# Shaping a nanobody against a BON domain-containing protein

How does a binder grip a surface where greasy side chains sit among serines and charged groups? It must cover the nonpolar patches while giving partners to the polar groups it takes away from water. Here a nanobody (VHH) meets that problem on a helix and neighbouring loop of a BON domain-containing protein from Devosia pacifica.

Target sequence: MRGGQPEKCISSRERAMRDMVMSAVRSKIARDRLRCDQVIISGRPMLTKYRERILRGEFENISLRRSILIADAVGVQIDLQVAA

Starting nanobody: EVQLLESGGGLVQPGGSLRLSCAASGRTDSIYLMGWFRQAPGKGREFVATIIWDFGDTYYGDSVKGRFTISRDNSKNTAYLQMNSLRAEDTAVYYCAASVKITVRFGGAKGYDYWGQGTQVTVSS

Modelled complex:
Amino acid sequence: MRGGQPEKCISSRERAMRDMVMSAVRSKIARDRLRCDQVIISGRPMLTKYRERILRGEFENISLRRSILIADAVGVQIDLQVAA
Amino acid sequence: EVQLLESGGGLVQPGGSLRLSCAASGRTDSIYLMGWFRQAPGKGREFVATIIWDFGDTYYGDSVKGRFTISRDNSKNTAYLQMNSLRAEDTAVYYCAASVKITVRFGGAKGYDYWGQGTQVTVSS
């Protein structure tokens, strides 16, 4: 079970940001045909079932913080831009 | 080089519907995402919707969520914006945009590489 229920409304924006990061990660893995041993997170290769879940678009159990670490590992750039 | 050609704008009554199309040509195999922005007179450009080309993930602006649907036809390299339950405040020039970089950008219109010329949508009372 992920996170507490009271954070879902505040986490709605966080969930959207996580989803956008993970959508880019998903595309990067698919386009570059990255293997698990090519994606090193905290010194360890990505697990096969984790890669499979990402390619299926299943992001529910990935925090925003974790998604940023994965983005770094696969080479996806993340830019924050303040709306003006 | 990617060229974007918008169509489907026009005049519609409140509560009505329109479907916008954005056909991409050129190096379309490089497109990562396509989307729509809109600009009403005297206002800045507002995010409307995007679709991630590889897997079809979609994202919407708060003001249109539940009323607008973005979709794609990969065989025609075309994105569609189905606009339902139209309101006067939806009146704007709608711009198609595309990005060829796999980069996450939060906020604004910056970072989109290609833009169409815009199509006018007018919702008359």
């Amino acid at each position: 079970m992920r996170g507490g229920q009271p954070e879902k409304c505040i986490s709605s924006r966080e969930r959207a940001m996580r989803d956008m990061v993970m959508s880019a990660v998903r595309s990067k893995i698919a386009r570059d045909r990255l293997r698990c041993d090519q994606v090193i997170i905290s010194g360890r290769p990505m697990l096969t079932k984790y890669r499979e879940r990402i390619l299926r678009g299943e992001f529910e159990n990935i925090s925003l913080r974790r998604s940023i670490l994965i983005a770094d590992a696969v080479g996806v750039q993340i830019d924050l831009q303040v709306a003006a | 080089e990617v060229q974007l050609l918008e169509s489907g704008g026009g005049l519609v009554q409140p509560g009505g519907s329109l479907r916008l199309s954005c056909a991409a040509s050129g190096r379309t195999d490089s497109i990562y995402l396509m989307g729509w922005f809109r600009q009403a007179p005297g206002k800045g450009r507002e995010f409307v919707a995007t679709i991630i080309w590889d897997f079809g993930d979609t994202y919407y602006g708060d003001s249109v969520k539940g009323r607008f649907t973005i979709s794609r036809d990969n065989s025609k390299n075309t994105a569609y914006l189905q606009m339902n339950s139209l309101r006067a405040e939806d009146t704007a020039v709608y711009y198609c945009a595309a990005s060829v970089k796999i980069t996450v950008r939060f906020g604004g219109a910056k970072g989109y590489d290609y833009w169409g010329q815009g199509t006018q949508v007018t919702v008359s009372s």

All structures and binding effects here are computed, not measured. Residues are numbered sequentially along each chain, not by an antibody scheme. Every change is made to the nanobody, and each design is compared with the baseline, the best design so far.

## Design 1

Does changing Asp54 to Glu and Phe55 to Leu weaken or strengthen binding?

Result: It greatly weakens predicted binding. In the baseline's CDR2, Asp54 hydrogen-bonds to target Ser27 and forms a salt bridge with Arg31, while Phe55 rests against target Arg26 and Ala30. The variant cannot be placed reliably, and this pair alone cannot show which change is responsible.

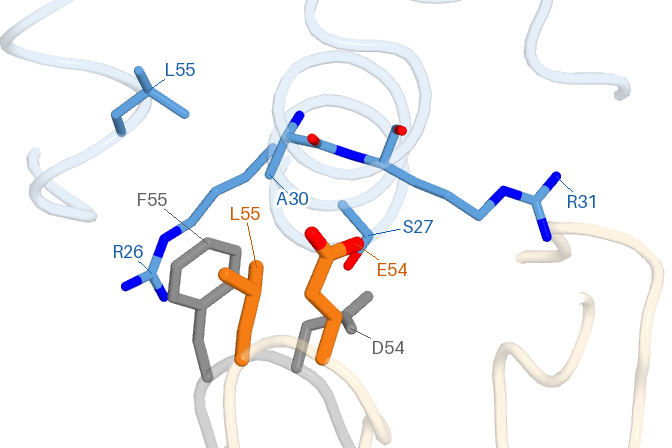
Asp54 to Glu and Phe55 to Leu, with old side chains gray, new ones orange, and target residues including Arg26, Ser27, Ala30 and Arg31 blue. Throughout, dashed lines are the polar contacts of just the one model drawn; the discussion ignores those that don't recur across predictions.

## Design 2

What is the expected outcome of Phe106 to Ile?

Result: Binding is predicted to be comparable, and the baseline stays. In CDR3, Phe106 touches target Met17, Met20, Ile78 and Leu80 and makes backbone hydrogen bonds with Asp79 and Gln81. Isoleucine keeps only the Met20 contact, suggesting that the ring's wider reach is dispensable.

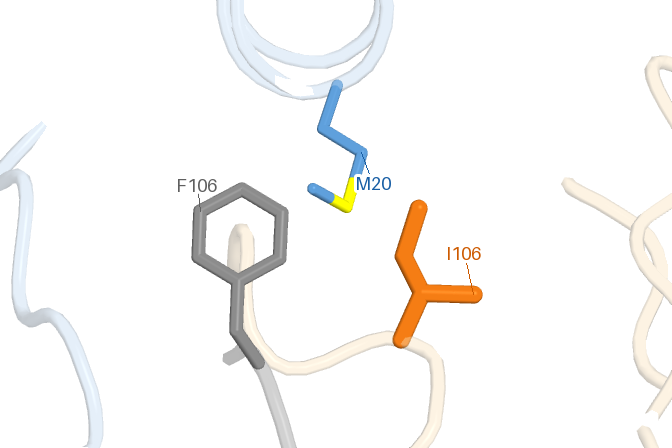
Phe106 to Ile beside target Met20, with the old binder laid onto the new pose.

## Design 3

How does changing Ile102 to Phe and Val104 to Tyr affect binding?

Result: It erodes predicted binding. In CDR3, Ile102 lies against target Ala24, Ser27 and Lys28, and Val104 fits among target Met20, Val21 and Ile78. No dependable pose emerges for the variant; one or both rings may be too bulky.

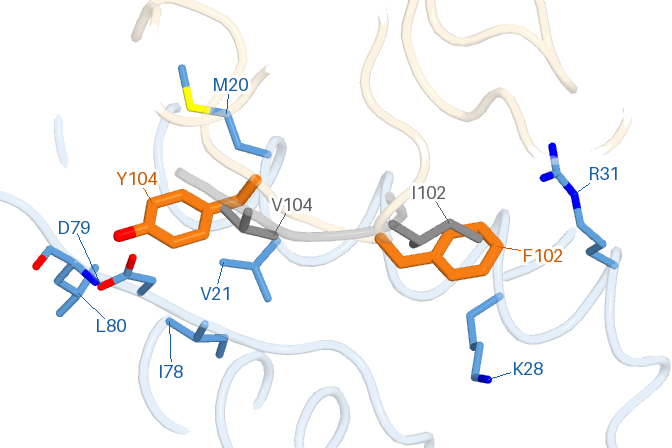
Ile102 to Phe and Val104 to Tyr near target Met20, Val21, Lys28 and Ile78.

## Design 4

Does changing Tyr32 to Val and Phe106 to Val help or hurt?

Result: It hurts modelled binding badly. Tyr32, in CDR1, contacts target Ala24 and Ser27 and hydrogen-bonds to the Ala24 backbone. A valine side chain cannot make that bond, but position 106 also shrinks and the new pose is uncertain, so the cause is unresolved.

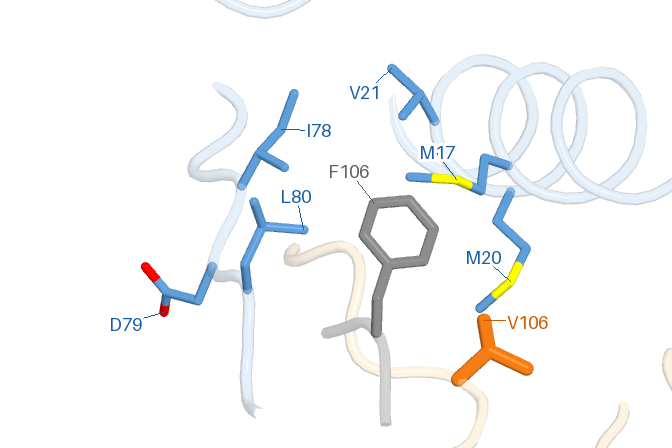
Phe106 to Val near target Met17, Met20, Ile78 and Leu80, with the variant laid onto the earlier pose.

## Design 5

Is Asp57 to Ser tolerated without loss of affinity?

Result: No, predicted affinity falls. Asp57, in CDR2, hydrogen-bonds to target Ser23 and forms a salt bridge with Arg26. The variant's placement is unclear, but serine's lack of charge is a plausible cause.

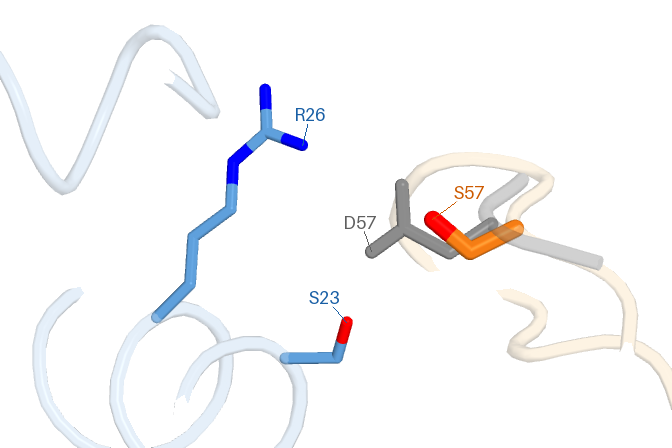
Asp57 to Ser beside target Ser23 and Arg26.

## Design 6

Does Tyr32 to Arg weaken or strengthen binding?

Result: It sharply weakens predicted binding. The ring lying against target Ala24 and Ser27 gives way to a flexible cation, which nearby target Arg31 may repel. Without a trustworthy pose, this remains an inference.

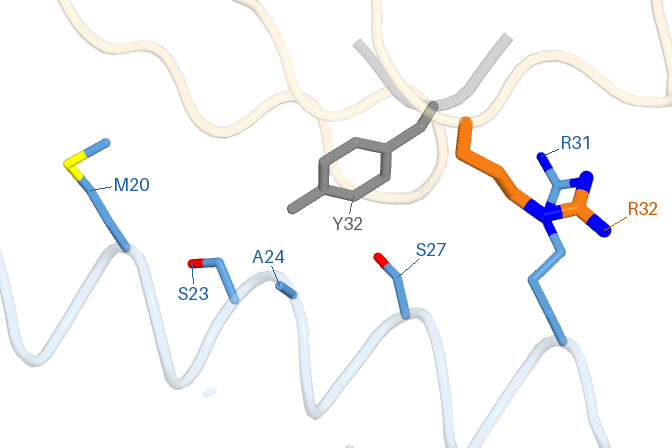
Tyr32 to Arg near target Ala24, Ser27 and Arg31.

## Design 7

What is the expected outcome of Tyr32 to Trp with Phe55 to Asn?

Result: Binding is predicted to be severely impaired. Tryptophan lacks tyrosine's hydroxyl, the likely donor to the target Ala24 backbone, and asparagine offers little nonpolar surface to target Arg26 and Ala30. The complex is too uncertain to tell which matters more.

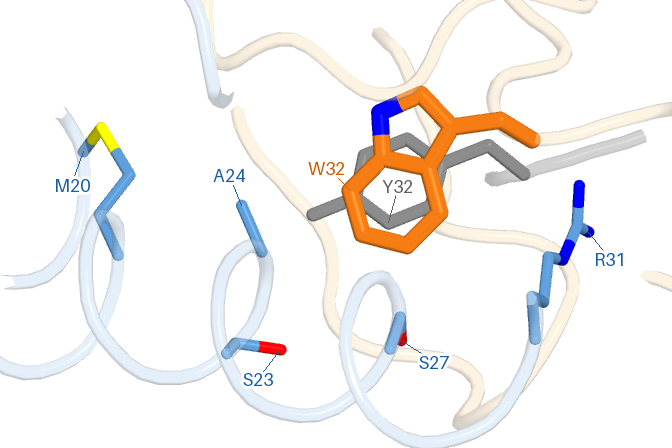
Tyr32 to Trp near target Ala24, Ser27 and Arg31.

## Design 8

How does Phe55 to Leu alone change binding?

Result: It erodes computed binding severely. Although no reliable pose is found, this suggests that target Arg26 and Ala30 favor a broad, flat ring over a merely greasy group. This change could also suffice to explain Design 1.

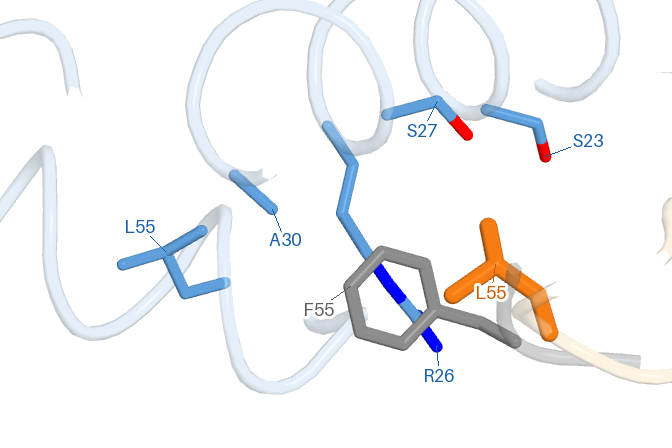
Phe55 to Leu near target Arg26, Ser27 and Ala30.

## Design 9

Does Ile102 to Lys help or hurt?

Result: It hurts predicted binding greatly. Isoleucine supplies nonpolar contact with target Ala24, Ser27 and Lys28. The variant has no settled pose, but lysine would plausibly bring positive charge too close to target Lys28 and Arg31.

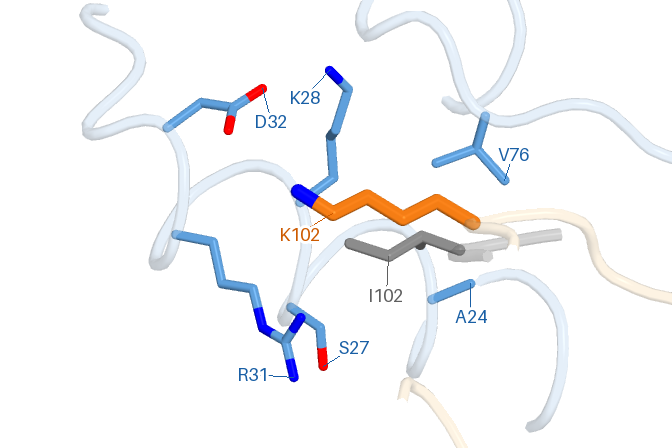
Ile102 to Lys near target Ala24, Ser27, Lys28 and Arg31.

## Design 10

Are Asp57 to Glu and Phe106 to Ile tolerated without loss of affinity?

Result: Yes, predicted affinity even improves, and this design replaces the starting nanobody as the baseline. Glu57 keeps the hydrogen bond to target Ser23 and the salt bridge to Arg26, and its longer chain also presses against Ser23. Ile106 again touches only target Met20. Since Ile106 alone is neutral in Design 2, glutamate probably supplies the gain, at least in this pairing.

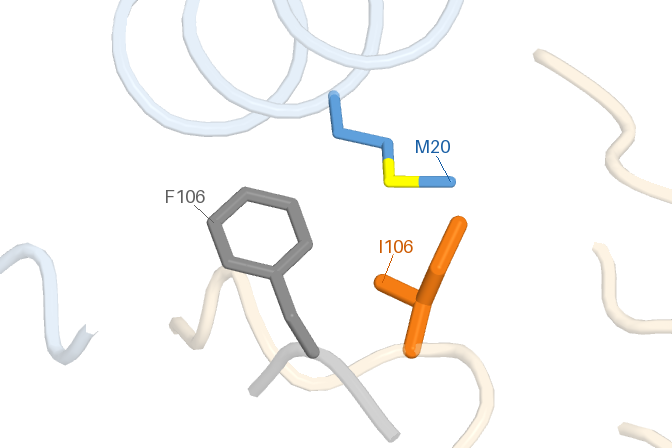
Phe106 to Ile beside target Met20, with the old binder laid onto the new pose.

## Design 11

Does Glu57 to Asn weaken or strengthen binding?

Result: It greatly weakens modelled binding. The shorter, neutral asparagine only grazes target Ser23 and Arg26, losing both the hydrogen bond and the salt bridge. Nanobody Tyr59 also loses its hydrogen bond to the target Asp19 backbone.

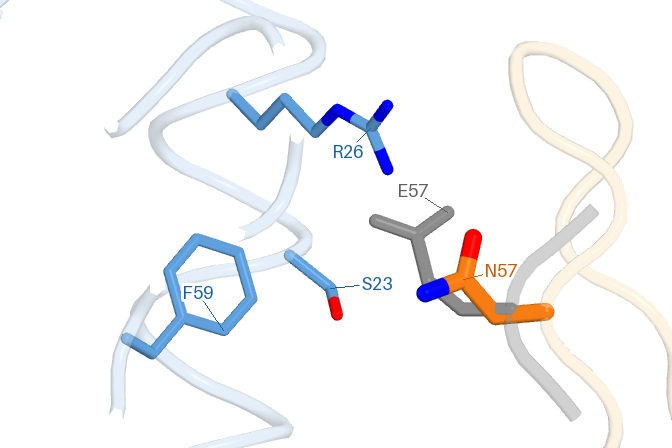
Glu57 to Asn near target Ser23, Arg26 and Phe59.

## Design 12

What is the expected outcome of Gly107 to Ile?

Result: Binding is predicted to improve, and Ile107 joins the baseline. Glycine at this CDR3 position makes no lasting target contact, whereas isoleucine reaches target Met20. Covering more of that nonpolar side chain probably explains the gain.

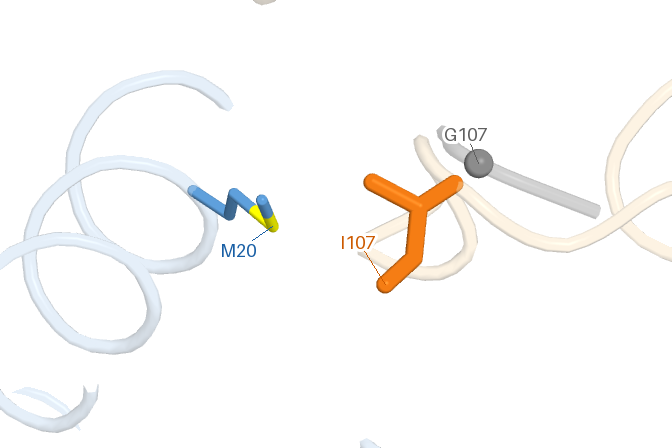
Gly107 to Ile beside target Met20.

## Design 13

How does returning Ile106 to Phe change binding?

Result: It erodes predicted binding. The ring keeps contact with target Met20 and adds Ser23, but nanobody Tyr32 loses its hydrogen bond to the target Ala24 backbone. The two residues perform alike in Design 2, so the preference seems to depend on context, which now includes Glu57 and Ile107.

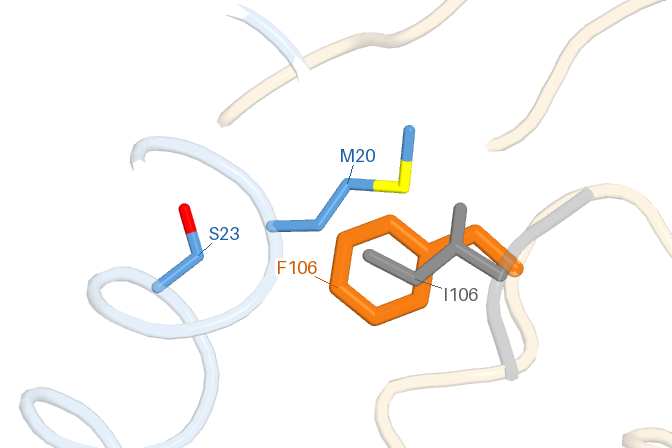
Ile106 to Phe near target Met20 and Ser23.

## Design 14

Does changing Leu33 to Ala and Ala109 to Glu help or hurt?

Result: It helps predicted binding, and both changes enter the baseline. Neither position 33 in CDR1 nor 109 in CDR3 steadily touches the target, before or after. Small shifts appear elsewhere, including a hydrogen bond from nanobody Tyr59 to the target Met20 backbone. The effect may be indirect; the contacts neither explain it clearly nor single out one change.

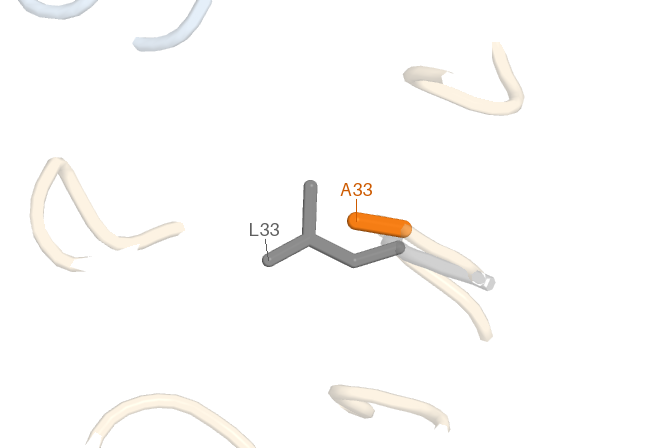
Leu33 to Ala, with no target residue close enough to be drawn.

## Design 15

Are Arg105 to Leu and Ile106 to Pro tolerated without loss of affinity?

Result: No, computed affinity drops. In CDR3, Leu105 touches target Asp79 and Gln81 but forfeits arginine's salt bridge to Asp79. Pro106 still meets target Met20, though proline restricts the backbone. Either the missing charge or the stiffer loop could be responsible.

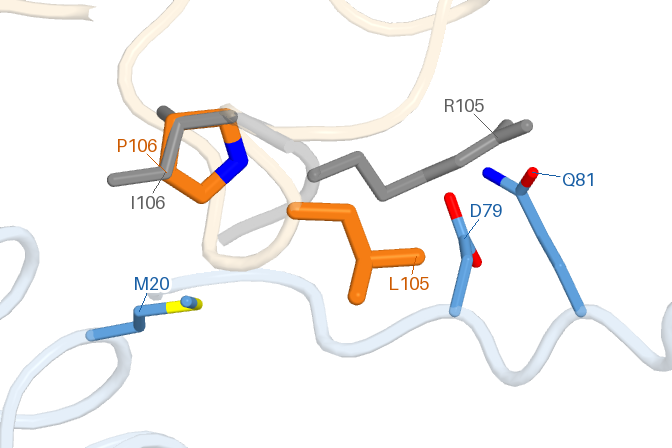
Arg105 to Leu and Ile106 to Pro near target Met20, Asp79 and Gln81.

## Design 16

Does Glu57 to Ser weaken or strengthen binding?

Result: It sharply weakens predicted binding. Serine scarcely reaches target Ser23, and the salt bridge to Arg26 disappears. Together with Designs 5 and 11, this points to a need for negative charge here.

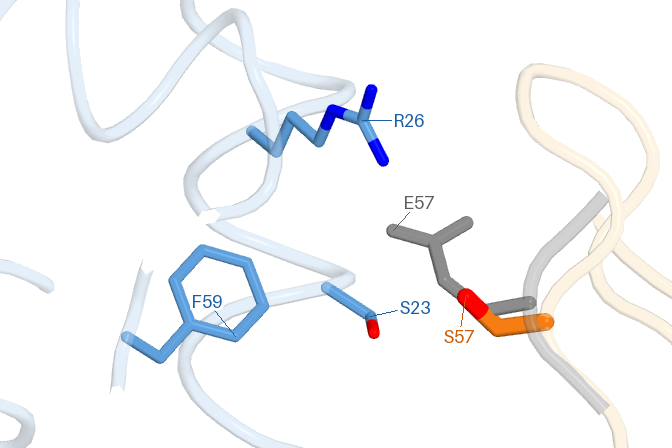
Glu57 to Ser near target Ser23, Arg26 and Phe59.

## Design 17

What is the expected outcome of Tyr32 to Phe with Ile102 to Val?

Result: Binding is predicted to be impaired. Phe32 lies against target Ala24, Ser27 and Arg31 but has no hydroxyl to bond to the Ala24 backbone. Val102 keeps target Ala24 while losing Ser27, Lys28 and Arg31. Both trims may contribute.

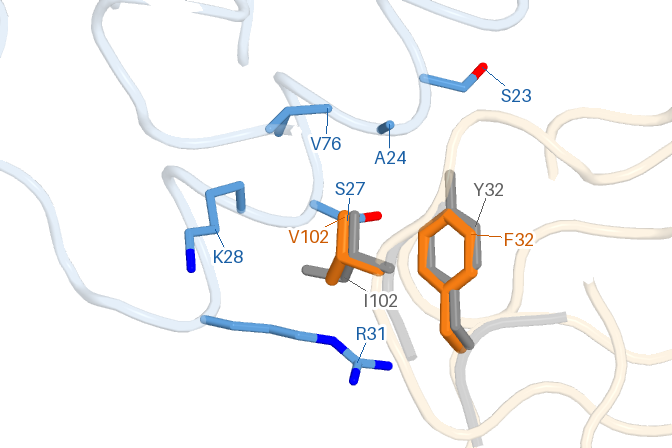
Tyr32 to Phe and Ile102 to Val near target Ala24, Ser27, Lys28 and Arg31.

## Which design comes out best?

Design 14 does, carrying Leu33 to Ala, Asp57 to Glu, Phe106 to Ile, Gly107 to Ile and Ala109 to Glu. Its predicted binding is far better than the starting nanobody's, with moderate confidence in the modelled interface.

Final nanobody: EVQLLESGGGLVQPGGSLRLSCAASGRTDSIYAMGWFRQAPGKGREFVATIIWDFGETYYGDSVKGRFTISRDNSKNTAYLQMNSLRAEDTAVYYCAASVKITVRIIGEKGYDYWGQGTQVTVSS

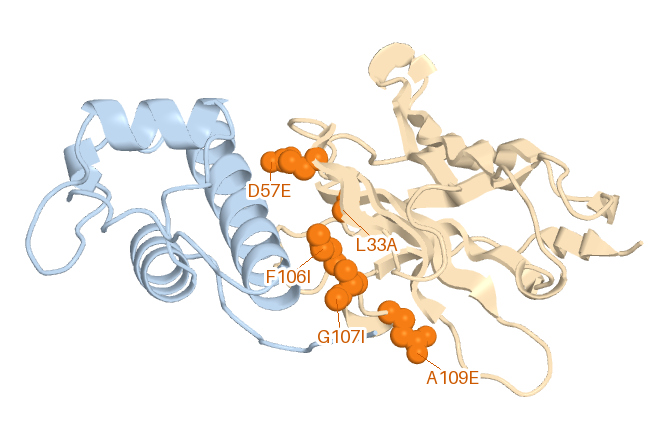
The whole final complex, with the target pale blue, the binder pale orange, and side chains that differ from the start as orange spheres.

## What does this target want from a binder?

Along the target helix, the predictions favor acids facing its arginines. Nanobody position 57, apparently best as glutamate, pairs with target Arg26 and Ser23. Nanobody Asp54 pairs with target Arg31 and Ser27, though it is never changed alone. Nanobody rings cover the same helix: Phe55 supplies a flat surface, while Tyr32 and the untested Tyr59 also hydrogen-bond to the target backbone.

In CDR3, the predictions favor branched nonpolar side chains: Ile102 against the helix, Val104 between target Val21 and Ile78, and Ile106 and Ile107 on target Met20. Nanobody Arg105 adds a salt bridge to target Asp79, and nanobody Ala33 and Glu109 are favored as a pair, without steady contact.

The predictions argue against serine or asparagine at 57, arginine at 32, lysine at 102 and leucine at 55. They also disfavor the paired changes that put rings at 102 and 104, trim 32 and 102, or combine Leu105 with Pro106.